The binder covers a lysine-rich patch on glutathione peroxidase from Acidovorax, made up of an exposed β-strand and the loop leading into it.

Target sequence: MTDHTAPAPDARPALPDHLSVDPRSPHHAPAVFEHDIGIRLNGKERFDVQEYCVSEGWVKVPAGKTVDRKGQPLMIKLKGTVEAFYR

Starting minibinder, 91 residues: LSIEAEGYRLRIFQINPSDEDPNWLDVTVDVERDGRVSMYAALFDVRTGRILSLFREMPGGDYDEQLEAPLTPEQRRVARAILALLRRFLQ

The predicted pose of the binder on its target:
């Protein structure tokens, strides 16, 4: 008689409301980046998101090849409905 | 180089093709008034001659934020000035 269901071993941390890929950000959470993360903005998946906030409804993405005054990729903040998920 | 429009002095800093559509340009413009320069970024549709999205450099300089409709009167003046610049540059 088999009566055990092993606990789900998925120890992937809950995705934070606010997350940044930048290790210097106070919103950087290294444990989540051990996994493959997906982001949708207004129902369409984006692959260029560098920072998001679900509750405030925005993502930050680089503006293509455009650079800021310091010669680093120009970041733009796009507003909308944000969904973060693990693949 | 520079133009003056709507009480601003404007200069294109960059123009790049958009990654999202072959008819769109990513443009950055320095907008000067009263000795202060602010950067705006615009997504511009060359087919229609219209600005699709406008972004303003935020304090601290870490990102540009999308300006939401309806634009304030000042934002509309800046948008008109940027549009005038782009239409002249892209004739």
């Amino acid at each position: 008689m088999t009566d055990h269901t092993a606990p789900a071993p998925d120890a992937r941390p809950a995705l934070p409301d606010h997350l940044s890929v930048d290790p210097r950000s106070p919103h950087h959470a290294p444990a989540v980046f051990e996994h493959d993360i997906g982001i949708r903005l207004n129902g369409k998946e984006r692959f260029d998101v560098q920072e998001y906030c679900v509750s405030e409804g925005w993502v930050k993405v680089p503006a293509g090849k455009t650079v800021d005054r310091k010669g680093q990729p120009l970041m733009i903040k796009l507003k909308g409905t944000v969904e973060a998920f693990y693949r | 180089l520079s133009i003056e429009a709507e009480g601003y002095r404007l200069r294109i800093f960059q123009i790049n093709p958009s990654d999202e559509d072959p008819n769109w340009l990513d443009v950055t413009v320095d907008v000067e008034r009263d000795g202060r320069v602010s950067m705006y970024a615009a997504l511009f549709d060359v087919r229609t001659g219209r600005i699709l999205s406008l972004f303003r450099e935020m304090p601290g300089g870490d990102y540009d934020e999308q300006l939401e409709a309806p634009l304030t009167p000042e934002q509309r003046r800046v948008a008109r000035a940027i549009l005038a610049l782009l239409r002249r540059f892209l004739q």

The target strand runs from M75 to K79, with K60 alongside, and the loop presents A63 through R69 as well as L74. The binder pairs its sixth strand with that edge, lays F55 against target I76 and L78, and meets the basic side chains with carboxylates. All structures and binding outcomes here are computed, and none has been measured. Each candidate is compared with the template, the best design up to that point.

## Candidate 1: N16S and T28Y

Binder N16 hydrogen-bonds to target T66, while T28 grazes target T66 and L74. Carrying N16S and T28Y, the binder is predicted to fall far short of the template, and both are dropped. No reliable pose emerges. A lost hydrogen bond or a crowded tyrosine could be responsible.

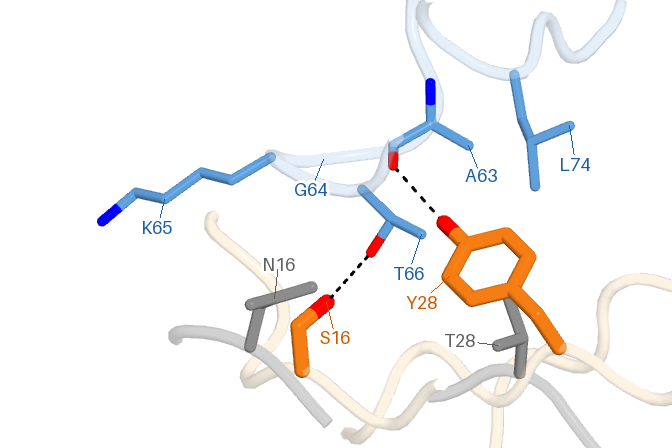
T28Y and N16S near target T66 and L74, with old side chains gray, new ones orange and target residues blue. Here and below, any dashes link polar atoms that lie close in one sampled model; the text follows the consensus of the predictions, so the two can differ.

## Candidate 2: M39F and E65P

Binder M39 rests on target L74, and E65 lies against target K77 and forms a salt bridge with K79. What follows from M39F and E65P is impaired predicted binding, so the template stands. The pose shifts, with F39 meeting target D68 and R69 and P65 only brushing K77. Proline removes a charge and suits strands poorly, though either substitution may contribute.

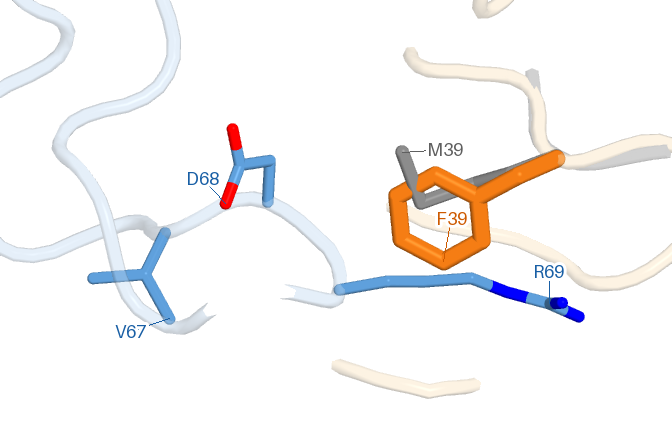
M39F beside target D68 and R69, with the old binder laid onto the new pose.

## Candidate 3: D19P and Y63G

Binder D19 pairs with target K65, and Y63 covers target K60, M75 and K77. With D19P and Y63G, the binder is expected to bind far less avidly, and neither is kept. It cannot be placed with confidence. Glycine plausibly costs packing and strand stability, but its effect cannot be separated here from the proline's.

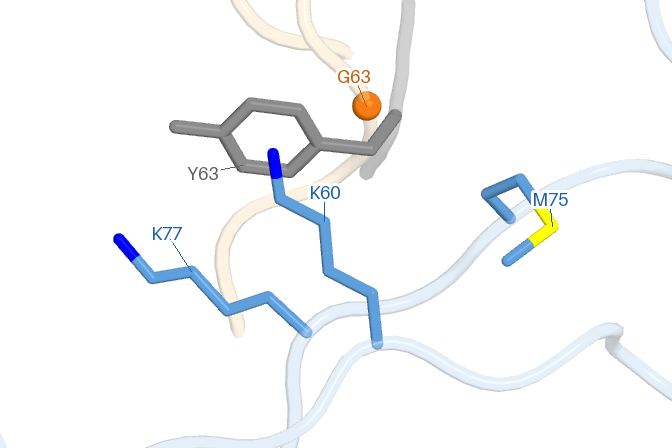
Y63G near target K60, M75 and K77, with the variant laid onto the earlier pose.

## Candidate 4: Q66V

Binder Q66, just past the sixth strand, makes a main-chain hydrogen bond with target K77. Under Q66V, predicted binding is essentially unaffected, and glutamine stays. Valine finds no lasting contact. Elsewhere, gains such as binder M39 against target R69 may offset losses such as the salt bridge from binder E20 to target R46.

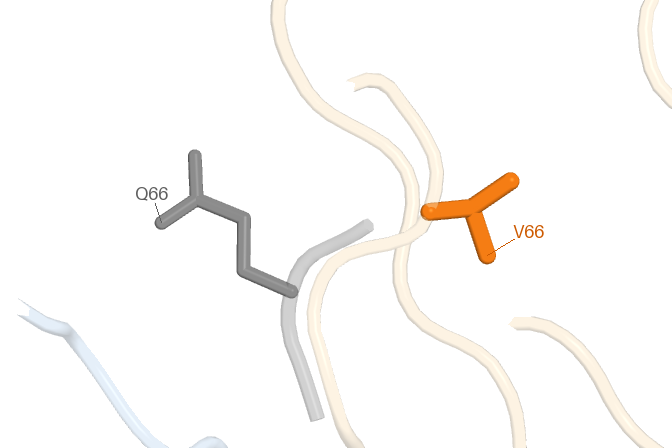
Q66V with the old binder laid onto the new pose and no target residue near enough to draw.

## Candidate 5: F13W

Binder F13, on the second strand, lightly touches target V67 and D68. The binder carrying F13W outperforms the template in the prediction and replaces it. The larger indole also reaches target R69, but all its contacts remain glancing, so they do not clearly explain the gain.

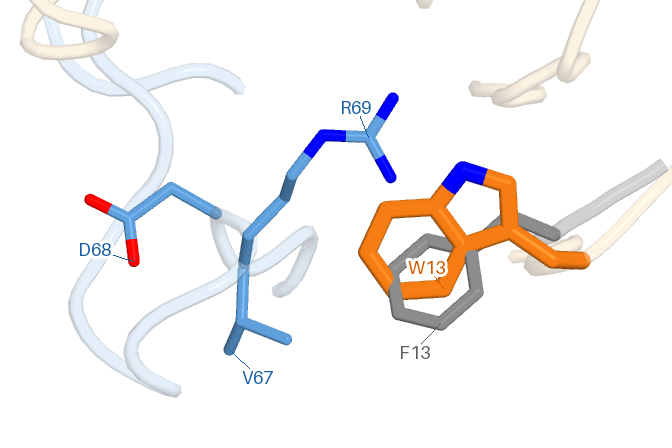
F13W beside target V67, D68 and R69.

## Candidate 6: A69N

The binder is changed by A69N, at a loop position with no persistent target contact. Predicted binding is impaired, and alanine is retained. Asparagine makes no steady contact either, yet binder M39 leaves target L74 for R69, and binder Y63 loses target K60 and M75. The effect is presumably indirect, through how the binder sits.

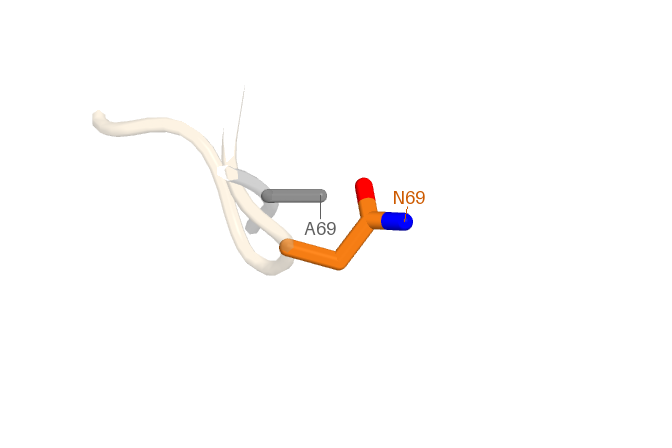
A69N with the old binder laid onto the new pose and no target residue in range.

## Candidate 7: A41V

Binder A41, on the fourth strand, just reaches target L74. With A41V, the binder is expected to bind much as before, so the template is unchanged. Valine does settle against L74, but this added hydrophobic contact is apparently too modest to matter.

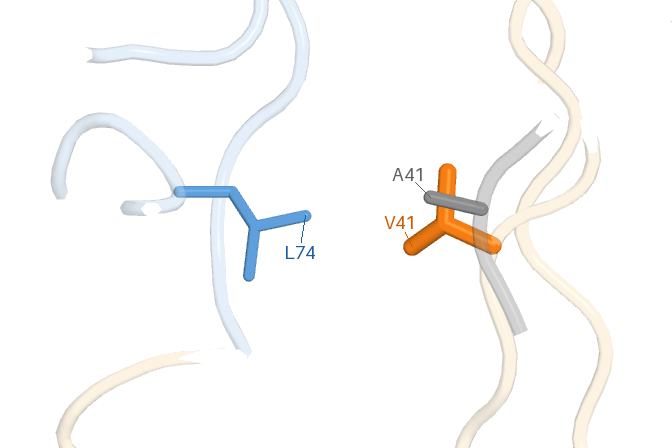
A41V next to target L74.

## Candidate 8: D64E

Binder D64 lies against target L74 and pairs its backbone with M75 and K77. Under D64E, computed binding is better, and this becomes the template. Glutamate sits loosely near target K77 and K79, while binder Y63 leaves target K60 and binder M39 moves to target R69. This suggests that the sixth strand slips by one residue, perhaps helpfully moving the acid from a leucine toward lysines.

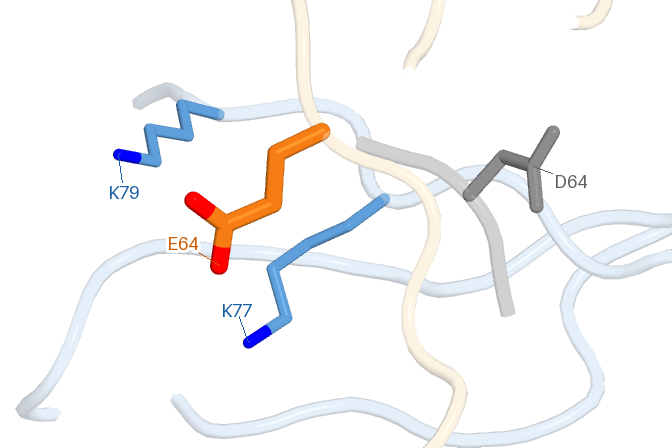
D64E near target K77 and K79, with the old binder laid onto the new pose.

## Candidate 9: E65D

In this template, binder E65 no longer holds on to the target. The binder carrying E65D matches the template in predicted binding and is not adopted. Aspartate is equally unengaged, and shortening a free side chain while keeping its charge probably changes little.

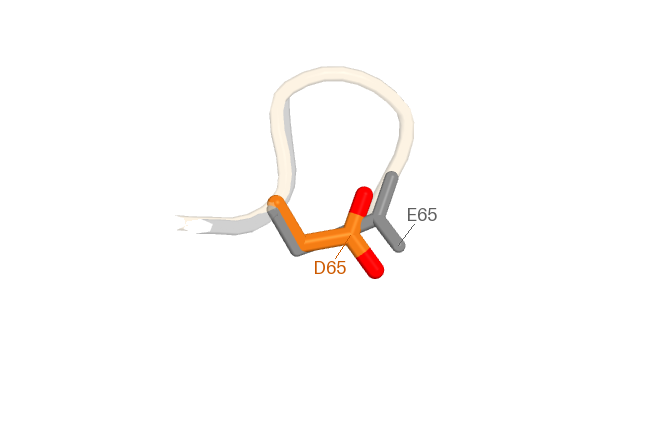
E65D, with no target residue close enough to show.

## Candidate 10: D26E and M39Y

Binder D26 skims target A63, G64 and T66, and M39 leans on target R69. D26E and M39Y together have no net predicted effect, and the template stays. E26 hydrogen-bonds to T66, and Y39 keeps the R69 contact. Binder W13 closes on the target loop while F55 loses target L78, so gains and losses may cancel.

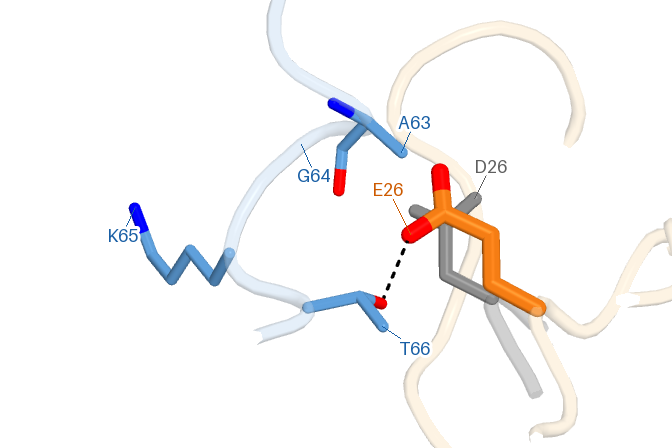
D26E beside target A63 through T66.

## Candidate 11: M39Y and A41L

Binder M39 and A41, on the same face of the fourth strand, contact target R69 and L74 respectively. With M39Y and A41L, the binder is predicted to bind more avidly, and both are carried forward. Each keeps its partner, while binder W13 settles onto target D68 and R69 and binder N16 regains target T66. Tyrosine offers arginine a flat face, and leucine may fill the space beside L74 better, but neither substitution is tested alone.

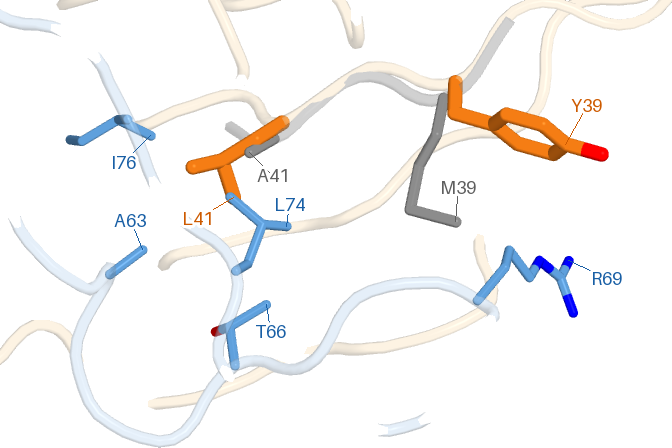
A41L and M39Y with target R69, L74 and I76.

## Candidate 12: D62E and Y63S

Binder D62 now forms a salt bridge with target K60, while Y63 lies on target L74 and I76 and supplies the backbone pairing with M75 and K77. Under D62E and Y63S, modeled binding is worse, and both are discarded. E62 only grazes K60, S63 turns toward K60 and M75, and binder E64 takes over the pairing. The strand seems to return to its starting register, possibly for want of the ring.

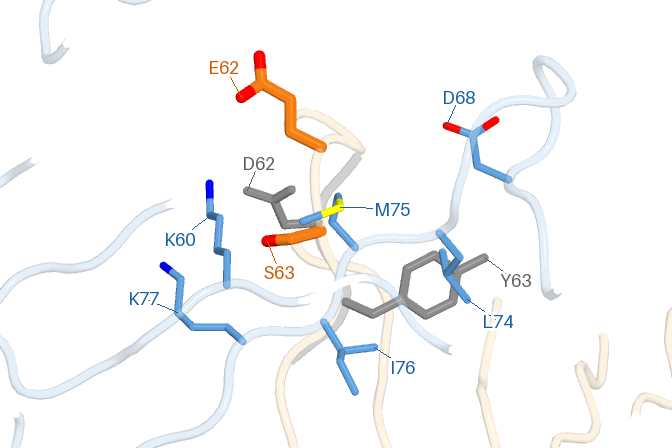
Y63S and D62E near target K60 and L74 through K77.

## Candidate 13: Y63G

Y63G, this time alone, removes the binder ring that covers target L74 and I76. This candidate is predicted to underperform the template by a wide margin and is set aside. Glycine merely brushes target M75, and binder E64 assumes the backbone pairing, losing its salt bridge to target K77. The tyrosine likely both buries hydrophobic surface and holds the strand in register.

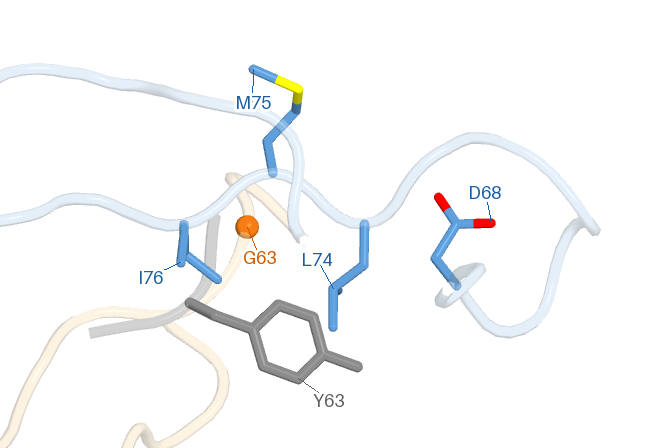
Y63G beside target L74, M75 and I76.

## Candidate 14: T28W and F55M

Binder T28 sits at the fringe of target T66, V67 and L74, and F55 covers target I76 and L78. What follows from T28W and F55M is severe predicted impairment, so neither is retained. There is no trustworthy pose to inspect. Tryptophan may crowd the loop, as tyrosine might have earlier, or methionine may replace the phenyl ring poorly.

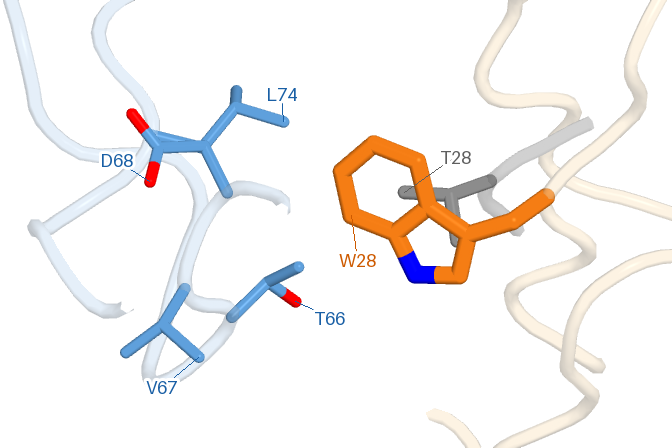
T28W near target T66, V67, D68 and L74.

## Candidate 15: E64T

Binder E64 lies along target K77 and pairs with its charge. With E64T, the binder is expected to bind far less avidly, and glutamate stays. Threonine sits on target L74 and bonds to the backbone of M75 and K77, much as the original aspartate did, while binder D62 loses target K60. Both shorter residues thus appear to favor the starting register, despite threonine's general liking for strands.

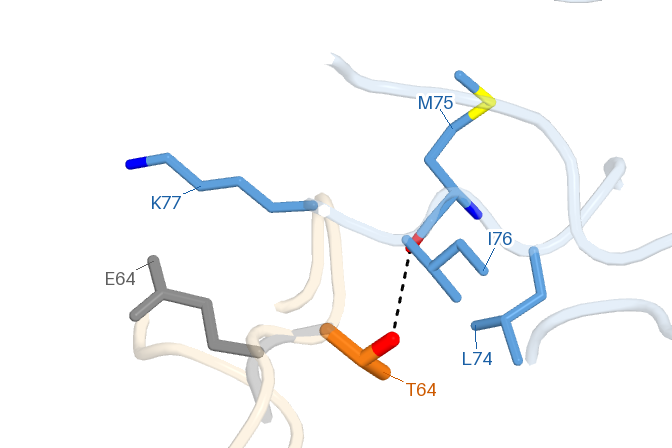
E64T against target L74 through K77.

## Candidate 16: R11V and Y63V

Binder R11 has no stable target partner, whereas Y63 rests on target L74 and I76. Under R11V and Y63V, predicted binding is far worse, and the template holds. V11 remains unengaged. V63 touches target K60, M75 and I76 but loses L74 and the backbone pairing. Valine may be too short here, although a cost from R11V cannot be excluded.

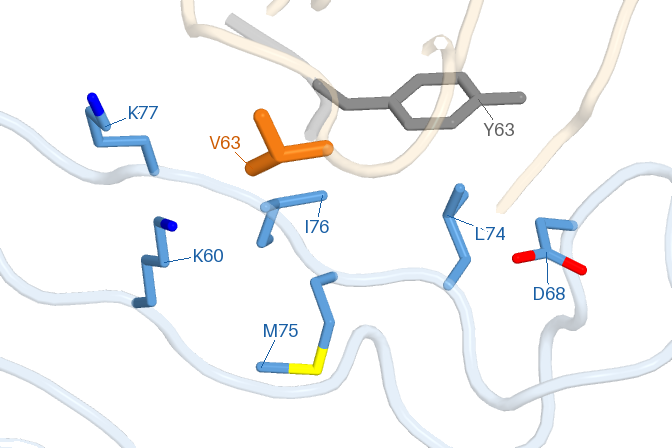
Y63V among target K60, L74, M75 and I76.

## Candidate 17: D26F and Y63L

Binder D26 lightly contacts target A63 and T66, and Y63 provides both packing and pairing at the target strand. Carrying D26F and Y63L, the binder underperforms in the prediction and is not kept. F26 lies on target A63 and G64. L63 preserves contact with target L74 and I76 but not the backbone bonds, suggesting that hydrophobicity alone is insufficient, though D26F may share the blame.

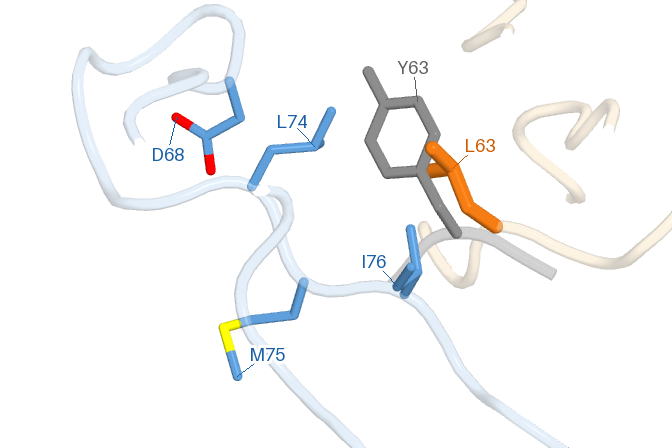
Y63L beside target L74, M75 and I76.

## Candidate 18: E20D

The binder is changed by E20D, shortening a loop residue that forms a salt bridge with target R46. There is no net effect on computed binding, and the template remains. Aspartate loses the bridge, which suggests that this peripheral ion pair contributes little.

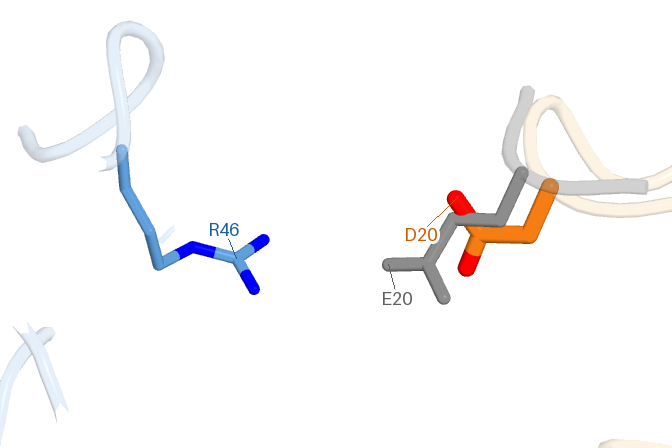
E20D near target R46.

## Candidate 19: Q14F

Binder Q14 lies against target V67 and hydrogen-bonds to its backbone. With Q14F, the binder is predicted to bind less avidly, so glutamine is kept. Phenylalanine only skims V67 and cannot make that hydrogen bond, which probably explains the loss.

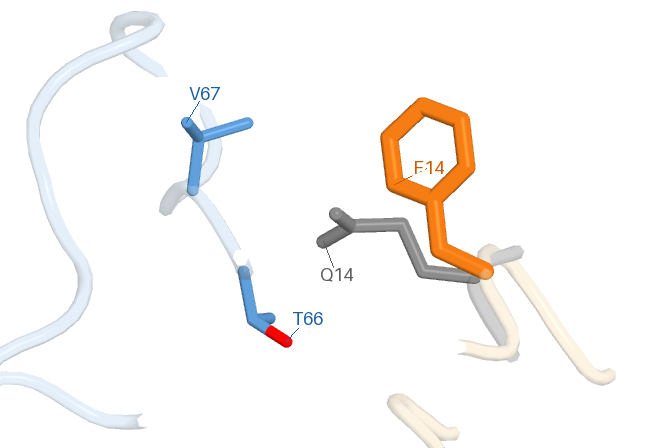
Q14F beside target T66 and V67.

## The final design

The best design is candidate 11, which carries F13W, M39Y, A41L and D64E. It has a confidently modeled interface and is predicted to bind far better than the starting binder.

Final sequence: LSIEAEGYRLRIWQINPSDEDPNWLDVTVDVERDGRVSYYLALFDVRTGRILSLFREMPGGDYEEQLEAPLTPEQRRVARAILALLRRFLQ

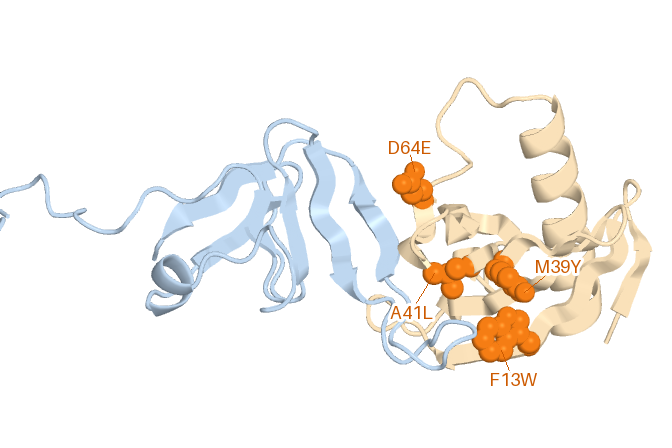
The final complex, with the target pale blue, the binder pale orange and the substituted side chains as orange spheres.

## What this target wants

The predictions favor a binder strand paired with the backbone of target M75 and K77 in a particular register. Tyrosine at binder position 63 covers target L74 and I76, flanked by an aspartate at 62 for target K60 and a glutamate at 64 for target K77. Binder L41 and F55 extend the hydrophobic cover over target L74, I76 and L78.

At the target loop, the models favor aromatic binder residues W13 and Y39 around target R69, with binder D30 answering its charge. The amides of binder Q14 and N16 provide hydrogen bonds to target V67 and T66.

The predictions argue against smaller residues at binder position 63, shorter ones at 64, phenylalanine at 14 and asparagine at 69. Bulky aromatics at 28 are also suspect, though they appear only alongside other substitutions. Binder positions 20, 65 and 66 tolerate the changes tried, without predicted gain.